# Side-chain swaps in a minibinder against a carboxymuconolactone decarboxylase-like protein

A histidine, able both to hydrogen bond and to offer a flat ring for packing, lay within the largely helical site studied here. The target was a carboxymuconolactone decarboxylase-like domain-containing protein from Burkholderiales, and the binder was a three-helix protein of 63 residues. All structures and binding outcomes described here came from computation, not measurement.

Target sequence: MKSDRYHAGISRLREIYGVVGENVIANLEEIAPDFAKYVAESFGDVYLREGLDLRARELSVVTALATLGSATPQLKVHLHGALSVGCTREEIVEIFMQLAFYAGVPVALNVLFAAKEVFRECDAVSQKATLDR

Starting binder: GKTLKEKLIDAGVEAVKDGELSIEDAALAVIMIYQNDSGNSEPSAIDELIDDLFDAFEELANQ

Modelled complex:
């Protein structure tokens, strides 16, 4: 039986990342069910706190993942998440440029190009779908 | 005309067919744009999107 904390965490993941976030937990359950529970519950424990809004949380997460340099698939998910909660492309570019001063230019370039790819992916789908974005 | 779901699936397939996006990148973009633009869609509606999207990618692969 799943805990109230687990359900709150899943609900918050869905709120930010939709089914993509839920699928991460579902896939993790197949190989490491206790860790999937830990991740879902811990996510809710932190992300339901009112000390930061979702925009600030997602900007912080993409900065943290960018600094680690090895989480490219997760970085793309969180870049999409940041856009979904109202962060602008300009804000994402600004924080990644700022990152150069603290993590080095090569790290900043890698994540600026990852952001460019995400923006291009969104534009390609939106333009082909004839959406006003 | 086409629904939002139909437009996004067609766009994702065309992006893959044109070599512009990988299947993985197209799927992520389609799913995230759909969720954002449709708002808080029912989980069943999102499951249908994913099923229809994978069916469309399978059909592309068989051409």
């Amino acid at each position: 039986m799943k805990s109230d904390r687990y359900h709150a965490g899943i609900s918050r993941l869905r709120e930010i990342y939709g089914v993509v976030g839920e699928n991460v937990i579902a896939n993790l359950e197949e190989i490491a069910p206790d860790f999937a529970k830990y991740v879902a519950e811990s996510f809710g424990d932190v992300y339901l706190r009112e000390g930061l809004d979702l925009r600030a949380r997602e900007l912080s997460v993409v900065t943290a993942l960018a600094t680690l340099g090895s989480a490219t698939p997760q970085l793309k998910v969180h870049l999409h998440g940041a856009l979904s909660v109202g962060c602008t492309r300009e804000e994402i570019v600004e924080i990644f440029m700022q990152l150069a001063f603290y993590a080095g230019v090569p790290v900043a370039l890698n994540v600026l190009f990852a952001a460019k790819e995400v923006f291009r992916e969104c534009d390609a789908v939106s333009q082909k779908a004839t959406l006003d974005r | 005309g086409k629904t939002l779901k139909e437009k996004l699936i067609d766009a994702g397939v065309e992006a893959v067919k044109d070599g512009e996006l990988s299947i993985e990148d197209a799927a992520l973009a389609v799913i995230m744009i759909y969720q954002n633009d449709s708002g808080n869609s029912e989980p069943s509606a999102i499951d249908e999107l994913i099923d229809d999207l994978f069916d469309a990618f399978e059909e592309l692969a068989n051409q």

At the start, the binder's first helix lay along the target's Val125, Lys128 and Ala129. Its second helix crossed the histidine, His80, as well as Val20 and Glu121, and its third reached Val19. Each variant was built on and compared with the template, meaning the best design up to that point.

## M32N

Binder Met32, in the second helix, rested against the target's Tyr17, Val20 and His80. With asparagine there, predicted affinity rose sharply, and the variant became the template. Asn32 hydrogen bonded to His80 and touched Leu83 and Ser84. The binder also shifted, bringing its Leu28 against target Tyr17 and its Ala29 against Cys122. A short polar side chain may have suited the histidine better and let the helix settle more favorably.

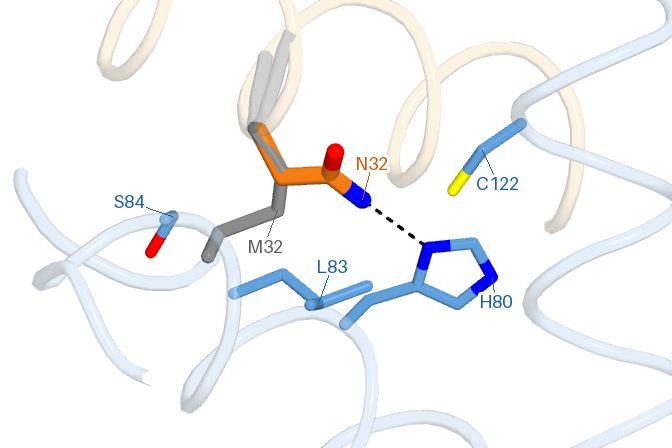
M32N near target His80, Leu83, Ser84 and Cys122, with the old binder laid onto the new pose, the old side chain gray, the new one orange and target residues blue. Here and below, any dashes link polar atoms that lie close in one sampled model; a bond that most other predictions lack is treated as absent in the text.

## P43R

Binder Pro43, in the third helix, had no lasting contact with the target. The swap to arginine was predicted to impair binding and was dropped. Arg43 formed a hydrogen bond to target Ser11 and a salt bridge with Glu15, so the contacts did not explain the decline. Proline may have helped define the start of the helix.

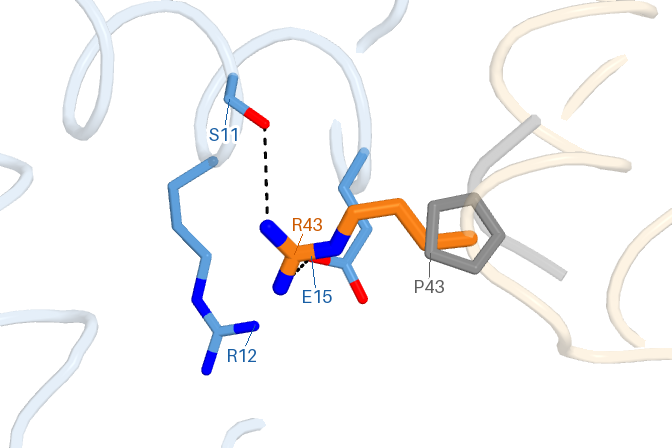
P43R beside target Ser11, Arg12 and Glu15.

## E20L and I50A

Glu20, in a binder loop, formed a salt bridge with target Lys128, while Ile50 of the third helix lay against target Arg14 and Gly18. By the model, the double variant was far less likely to bind, and the template stayed. Leu20 only grazed Lys128, and Ala50 hardly reached Arg14 and Val19. Losing the charge pair, the hydrophobic bulk or both could have been responsible.

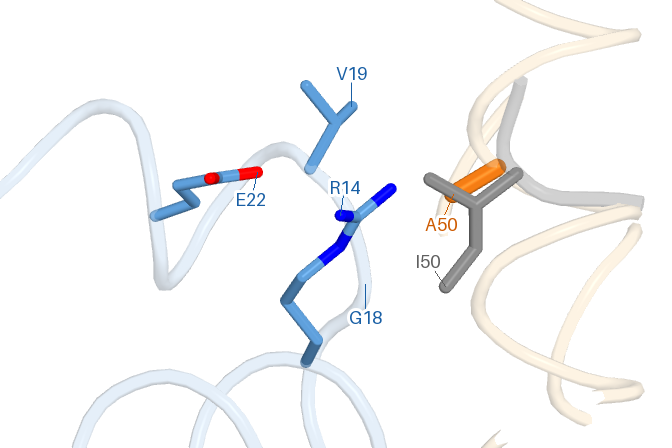
I50A near target Arg14, Gly18, Val19 and Glu22.

## D25E and Q35K

In the binder's second helix, Asp25 paired with target Lys76 while sitting against the like-charged Glu121. Binder Gln35 hydrogen bonded to the backbone of target Glu15 and touched Ser84. This variant outperformed the template in silico, and both swaps were carried forward. Glu25 kept the same partners, and Lys35 added a hydrogen bond to the Ser84 backbone. Lysine's flexible reach to backbone carbonyls may have helped, although neither swap was tested alone.

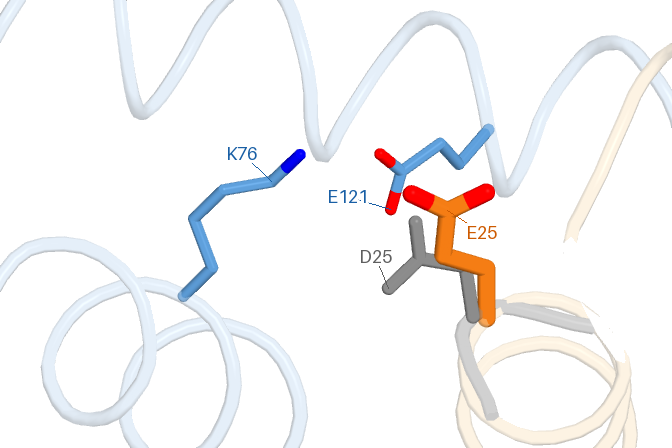
D25E with target Lys76 and Glu121.

## A11Q

Ala11, in the binder's first helix, nestled against target Val125, Lys128 and Ala129. Glutamine was predicted to be very harmful and was not kept. It touched the same residues, so no lost contact accounted for the result. The larger, polar side chain probably fitted poorly where the helices approached closely.

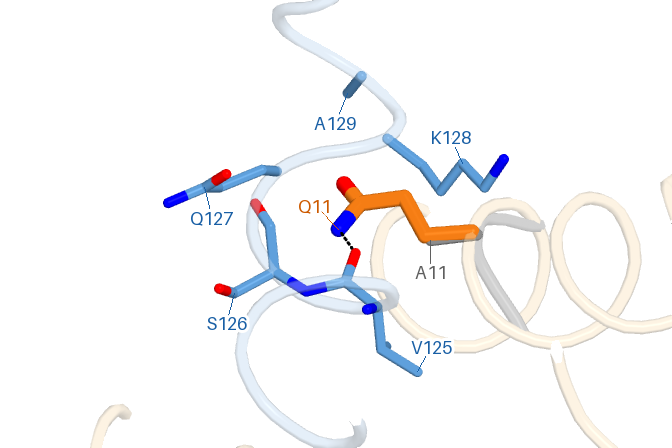
A11Q against target residues Val125 through Ala129.

## L28H and I33M

Binder Leu28 sat among the target's Tyr17, Val20, Val77 and His80, and binder Ile33 met Cys122 and Val125. Predicted affinity fell steeply with these swaps, leaving the template unchanged. His28 lost Tyr17 and Val77, Met33 lost Val125, and binder Asn36 no longer bonded to the target's Leu83 backbone. A polar ring was plausibly a poor match for leucine's mostly hydrophobic surroundings, but its effect could not be separated from that of methionine.

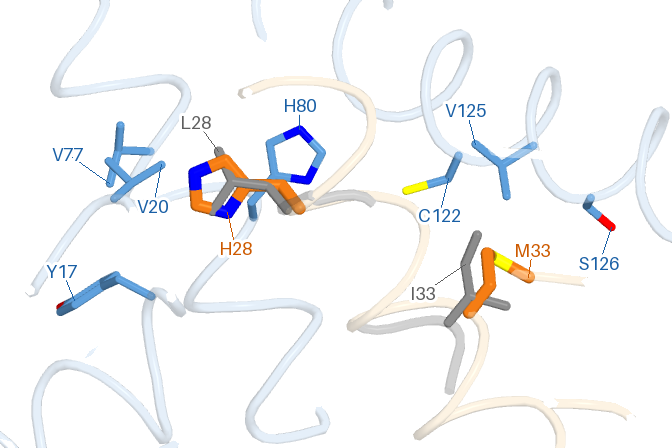
L28H and I33M among target Tyr17, Val20, Val77, His80, Cys122, Val125 and Ser126.

## E24K

Glu24, in the binder's second helix, leaned on target Val20. The lysine variant underperformed in silico and was set aside. Lys24 still touched Val20, leaving the cause unclear. Positive charge may have been less welcome on the stretch of helix that faced target Lys76.

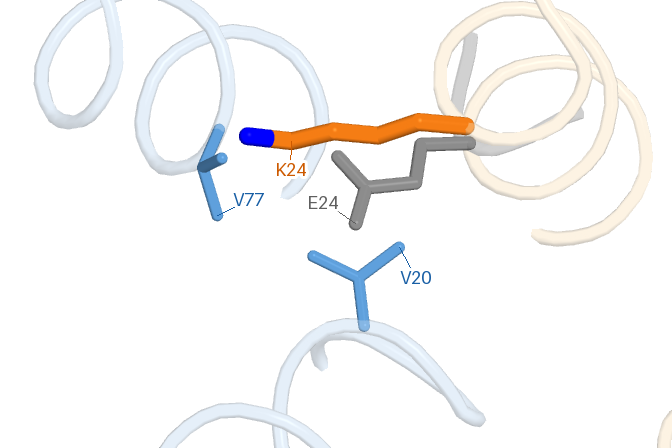
E24K near target Val20 and Val77.

## A29N and D51E

Binder Ala29 fitted against target Cys122 and Val125, and Asp51 of the third helix formed a salt bridge with target Arg14. The pair of swaps was predicted to impair binding severely and was discarded. The model could not place this binder reliably, so no new contacts could be read. Since D51E preserved the charge, crowding by Asn29 seemed the likelier cause, though this was not isolated.

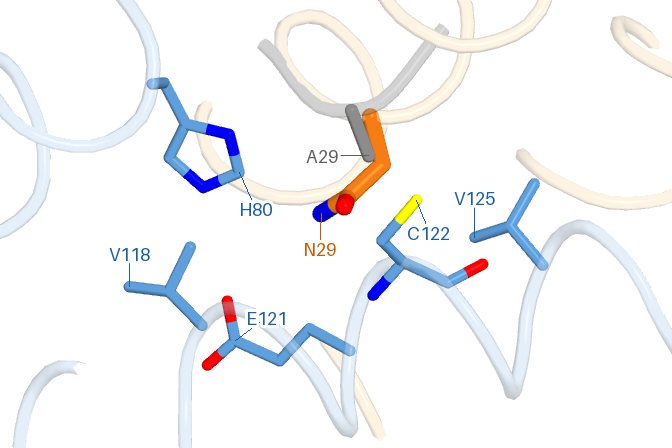
A29N near target His80, Val118, Glu121, Cys122 and Val125.

## N32Y

Binder Asn32 held a hydrogen bond to target His80 and lay beside Leu83 and Ser84. Tyrosine made the binder much less likely to bind, by the model, so asparagine stayed. The binder took a different pose, with Tyr32 against target Val20 and Val77 and no bond to His80. Together with the earlier methionine, this suggested that the position favored a compact polar residue over a bulky one.

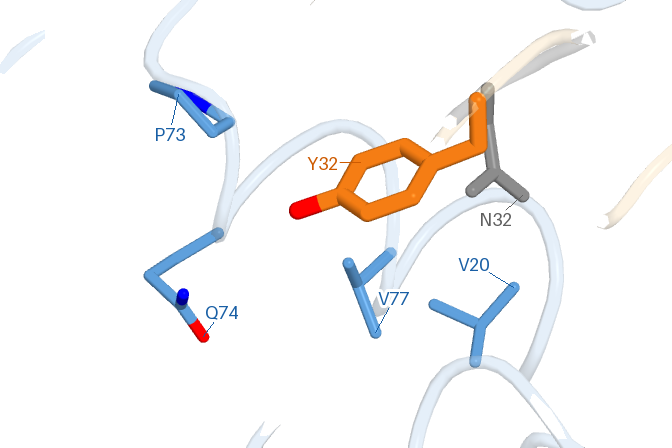
N32Y near target Val20, Pro73, Gln74 and Val77, with the old binder laid onto the new pose.

## L28V and N36D

Binder Leu28 contacted target Tyr17, Val20, Val77 and His80, while binder Asn36 hydrogen bonded to the Leu83 backbone. A large drop in predicted affinity followed, and neither swap was retained. No dependable placement of the binder emerged. Valine has less reach than leucine and favors helices less, and aspartate cannot donate a hydrogen bond to a backbone carbonyl, so either could have contributed.

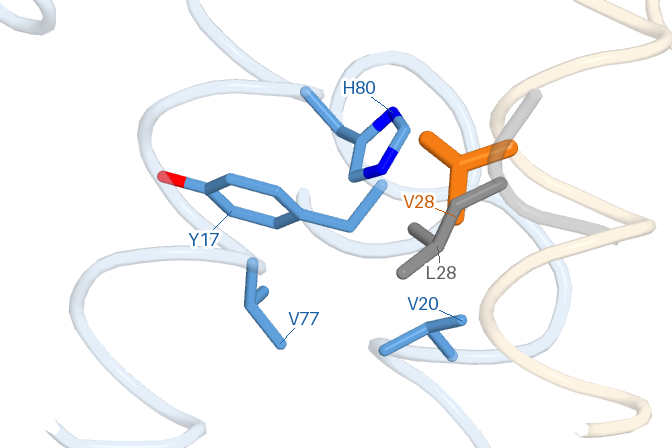
L28V near target Tyr17, Val20, Val77 and His80.

## K35M and D51S

Binder Lys35 bonded to the backbone of target Glu15 and Ser84, and binder Asp51 paired with target Arg14. Changing both was predicted to be strongly harmful, and the template stood. Met35 still touched Ser84 but made no hydrogen bonds, and Ser51 had no persistent partner. The loss of polar anchoring at one or both positions was the likely reason.

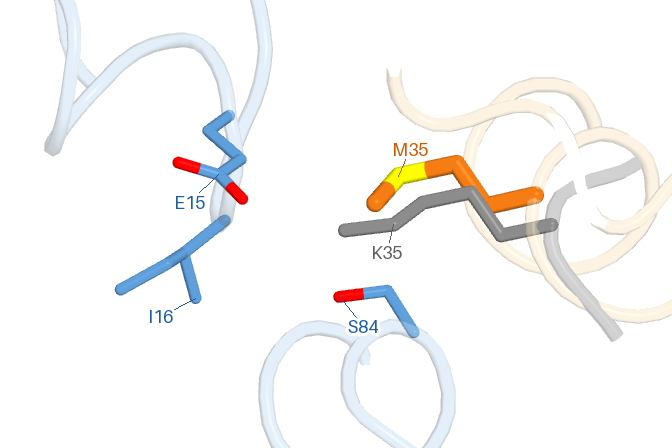
K35M beside target Glu15, Ile16 and Ser84.

## D18E and F54S

Asp18, in the binder's first helix, formed a salt bridge with target Lys128, whereas Phe54 in the third had no consistent target contact. These swaps were predicted to improve binding, and the variant became the template. Glu18 kept the bridge, Ser54 just brushed target Val19, and binder Glu20 gained a salt bridge with target Arg120. Better charge pairing or removal of an unengaged aromatic ring may have helped, but the credit could not be divided.

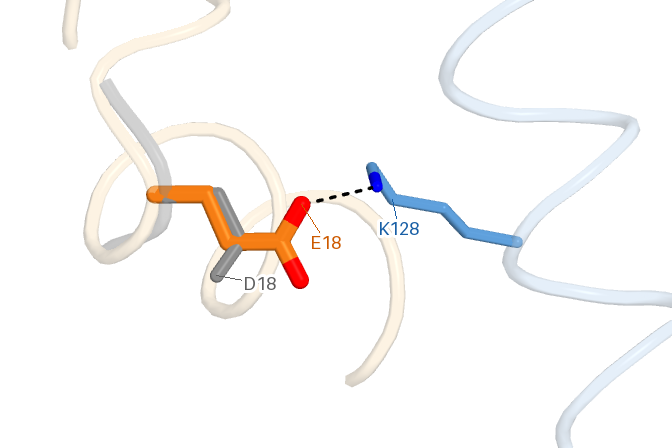
D18E with target Lys128.

## E25A and L28R

Binder Glu25 paired with target Lys76, and binder Leu28 occupied the patch formed by Tyr17, Val20, Val77 and His80. In silico, the variant underperformed by a wide margin and was not pursued. Ala25 touched only target Glu121, and Arg28 lost Tyr17. The swaps removed a salt bridge and put a charge on a mostly hydrophobic surface, either of which could have been costly.

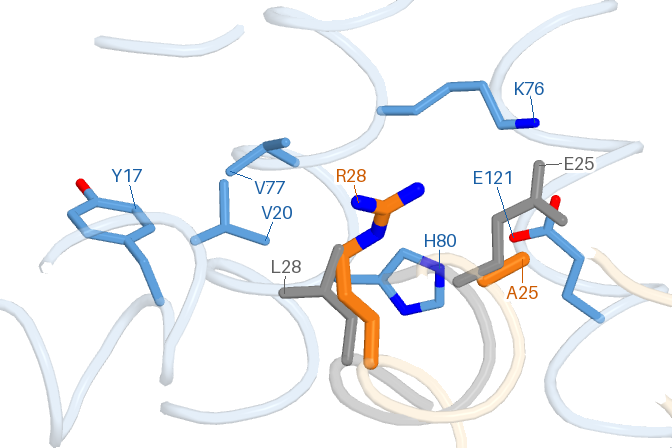
E25A and L28R among target Tyr17, Val20, Lys76, Val77, His80 and Glu121.

## I33N

Binder Ile33, in the second helix, lay against target Cys122 and Val125. Asparagine was predicted to be harmless but offered no clear gain, so isoleucine remained. Asn33 hydrogen bonded to the Cys122 backbone and touched Ser126. Binder Lys2 and Lys7 reached target Asp132, while binder Asn36 lost its bond to Leu83. These gains and losses may have roughly cancelled.

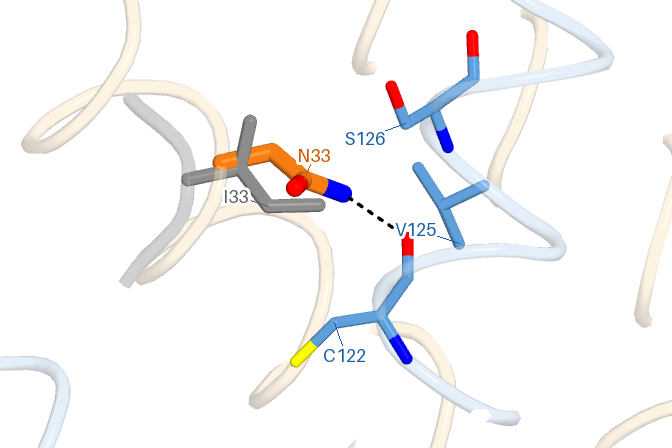
I33N near target Cys122, Val125 and Ser126.

## E20Q and N36M

Binder Glu20 bridged target Arg120 and Lys128, and binder Asn36 bonded to the Leu83 backbone. Predicted affinity fell, and both swaps were dropped. Gln20 merely touched target Ala124, Met36 found no stable partner, and binder Lys35 lost its bond to the Ser84 backbone. Because Asn36's bond had been lost without net cost in I33N, the missing charge at position 20 was the more plausible cause, though an unproven one.

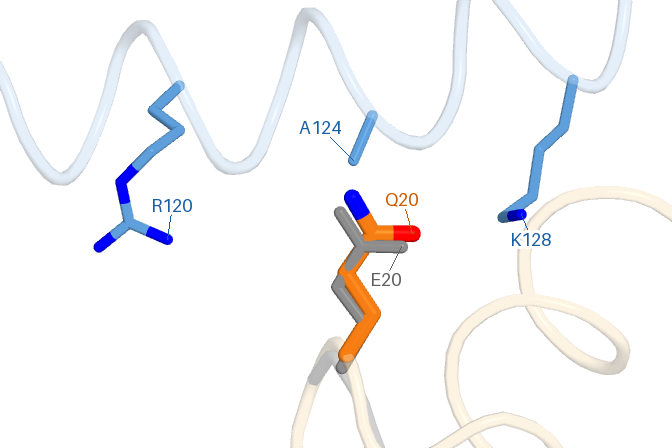
E20Q near target Arg120, Ala124 and Lys128.

## E25K

Binder Glu25 sat between an opposite charge, target Lys76, and a like charge, target Glu121. Reversing its charge was predicted to impair binding, and the template was kept. Lys25 lay close to Lys76 and touched Glu121 without forming a salt bridge. Pairing with Lys76 apparently mattered more than relieving the repulsion from Glu121.

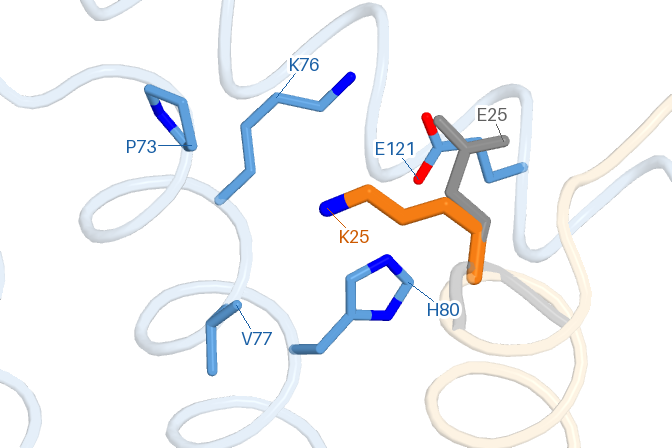
E25K among target Pro73, Lys76, Val77, His80 and Glu121.

## The resulting design

The best design carried D18E, D25E, M32N, Q35K and F54S. By the model, it was far more likely to bind than the starting binder, and its interface was predicted with confidence.

Final binder: GKTLKEKLIDAGVEAVKEGELSIEEAALAVINIYKNDSGNSEPSAIDELIDDLSDAFEELANQ

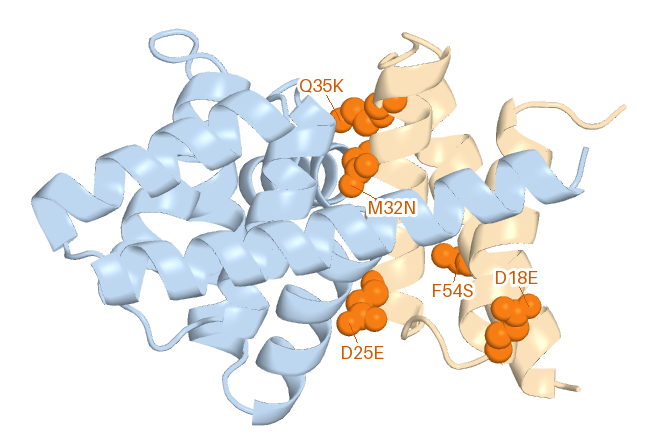
The whole final complex, with the target pale blue, the binder pale orange and side chains that differ from the start shown as orange spheres.

## What the predictions favored at this site

The predictions favored a compact hydrogen-bonding residue, asparagine, at binder position 32 opposite target His80. Beside it, they favored leucine at 28 against target Tyr17, Val20 and Val77, although every replacement there came with a second swap. Alanine suited the close approaches to target Val125 at binder positions 11 and 29, with firmer evidence for 11.

Around this core, the favored designs placed acidic residues at binder positions 18 and 20 for target Lys128 and Arg120, at 25 for Lys76, and at 47 and 51 for Arg14. They also kept Lys35 and Asn36 as hydrogen-bond donors to the target backbone, and Ile50 against target Arg14 and Gly18. Most of these preferences rested on paired swaps, and position 47 was never varied. Binder position 33 accepted either isoleucine or asparagine.

The predictions argued against bulk at binder positions 11 and 32, lysine at 24 or 25, and arginine in place of Pro43, where added contacts still came with weaker predicted binding.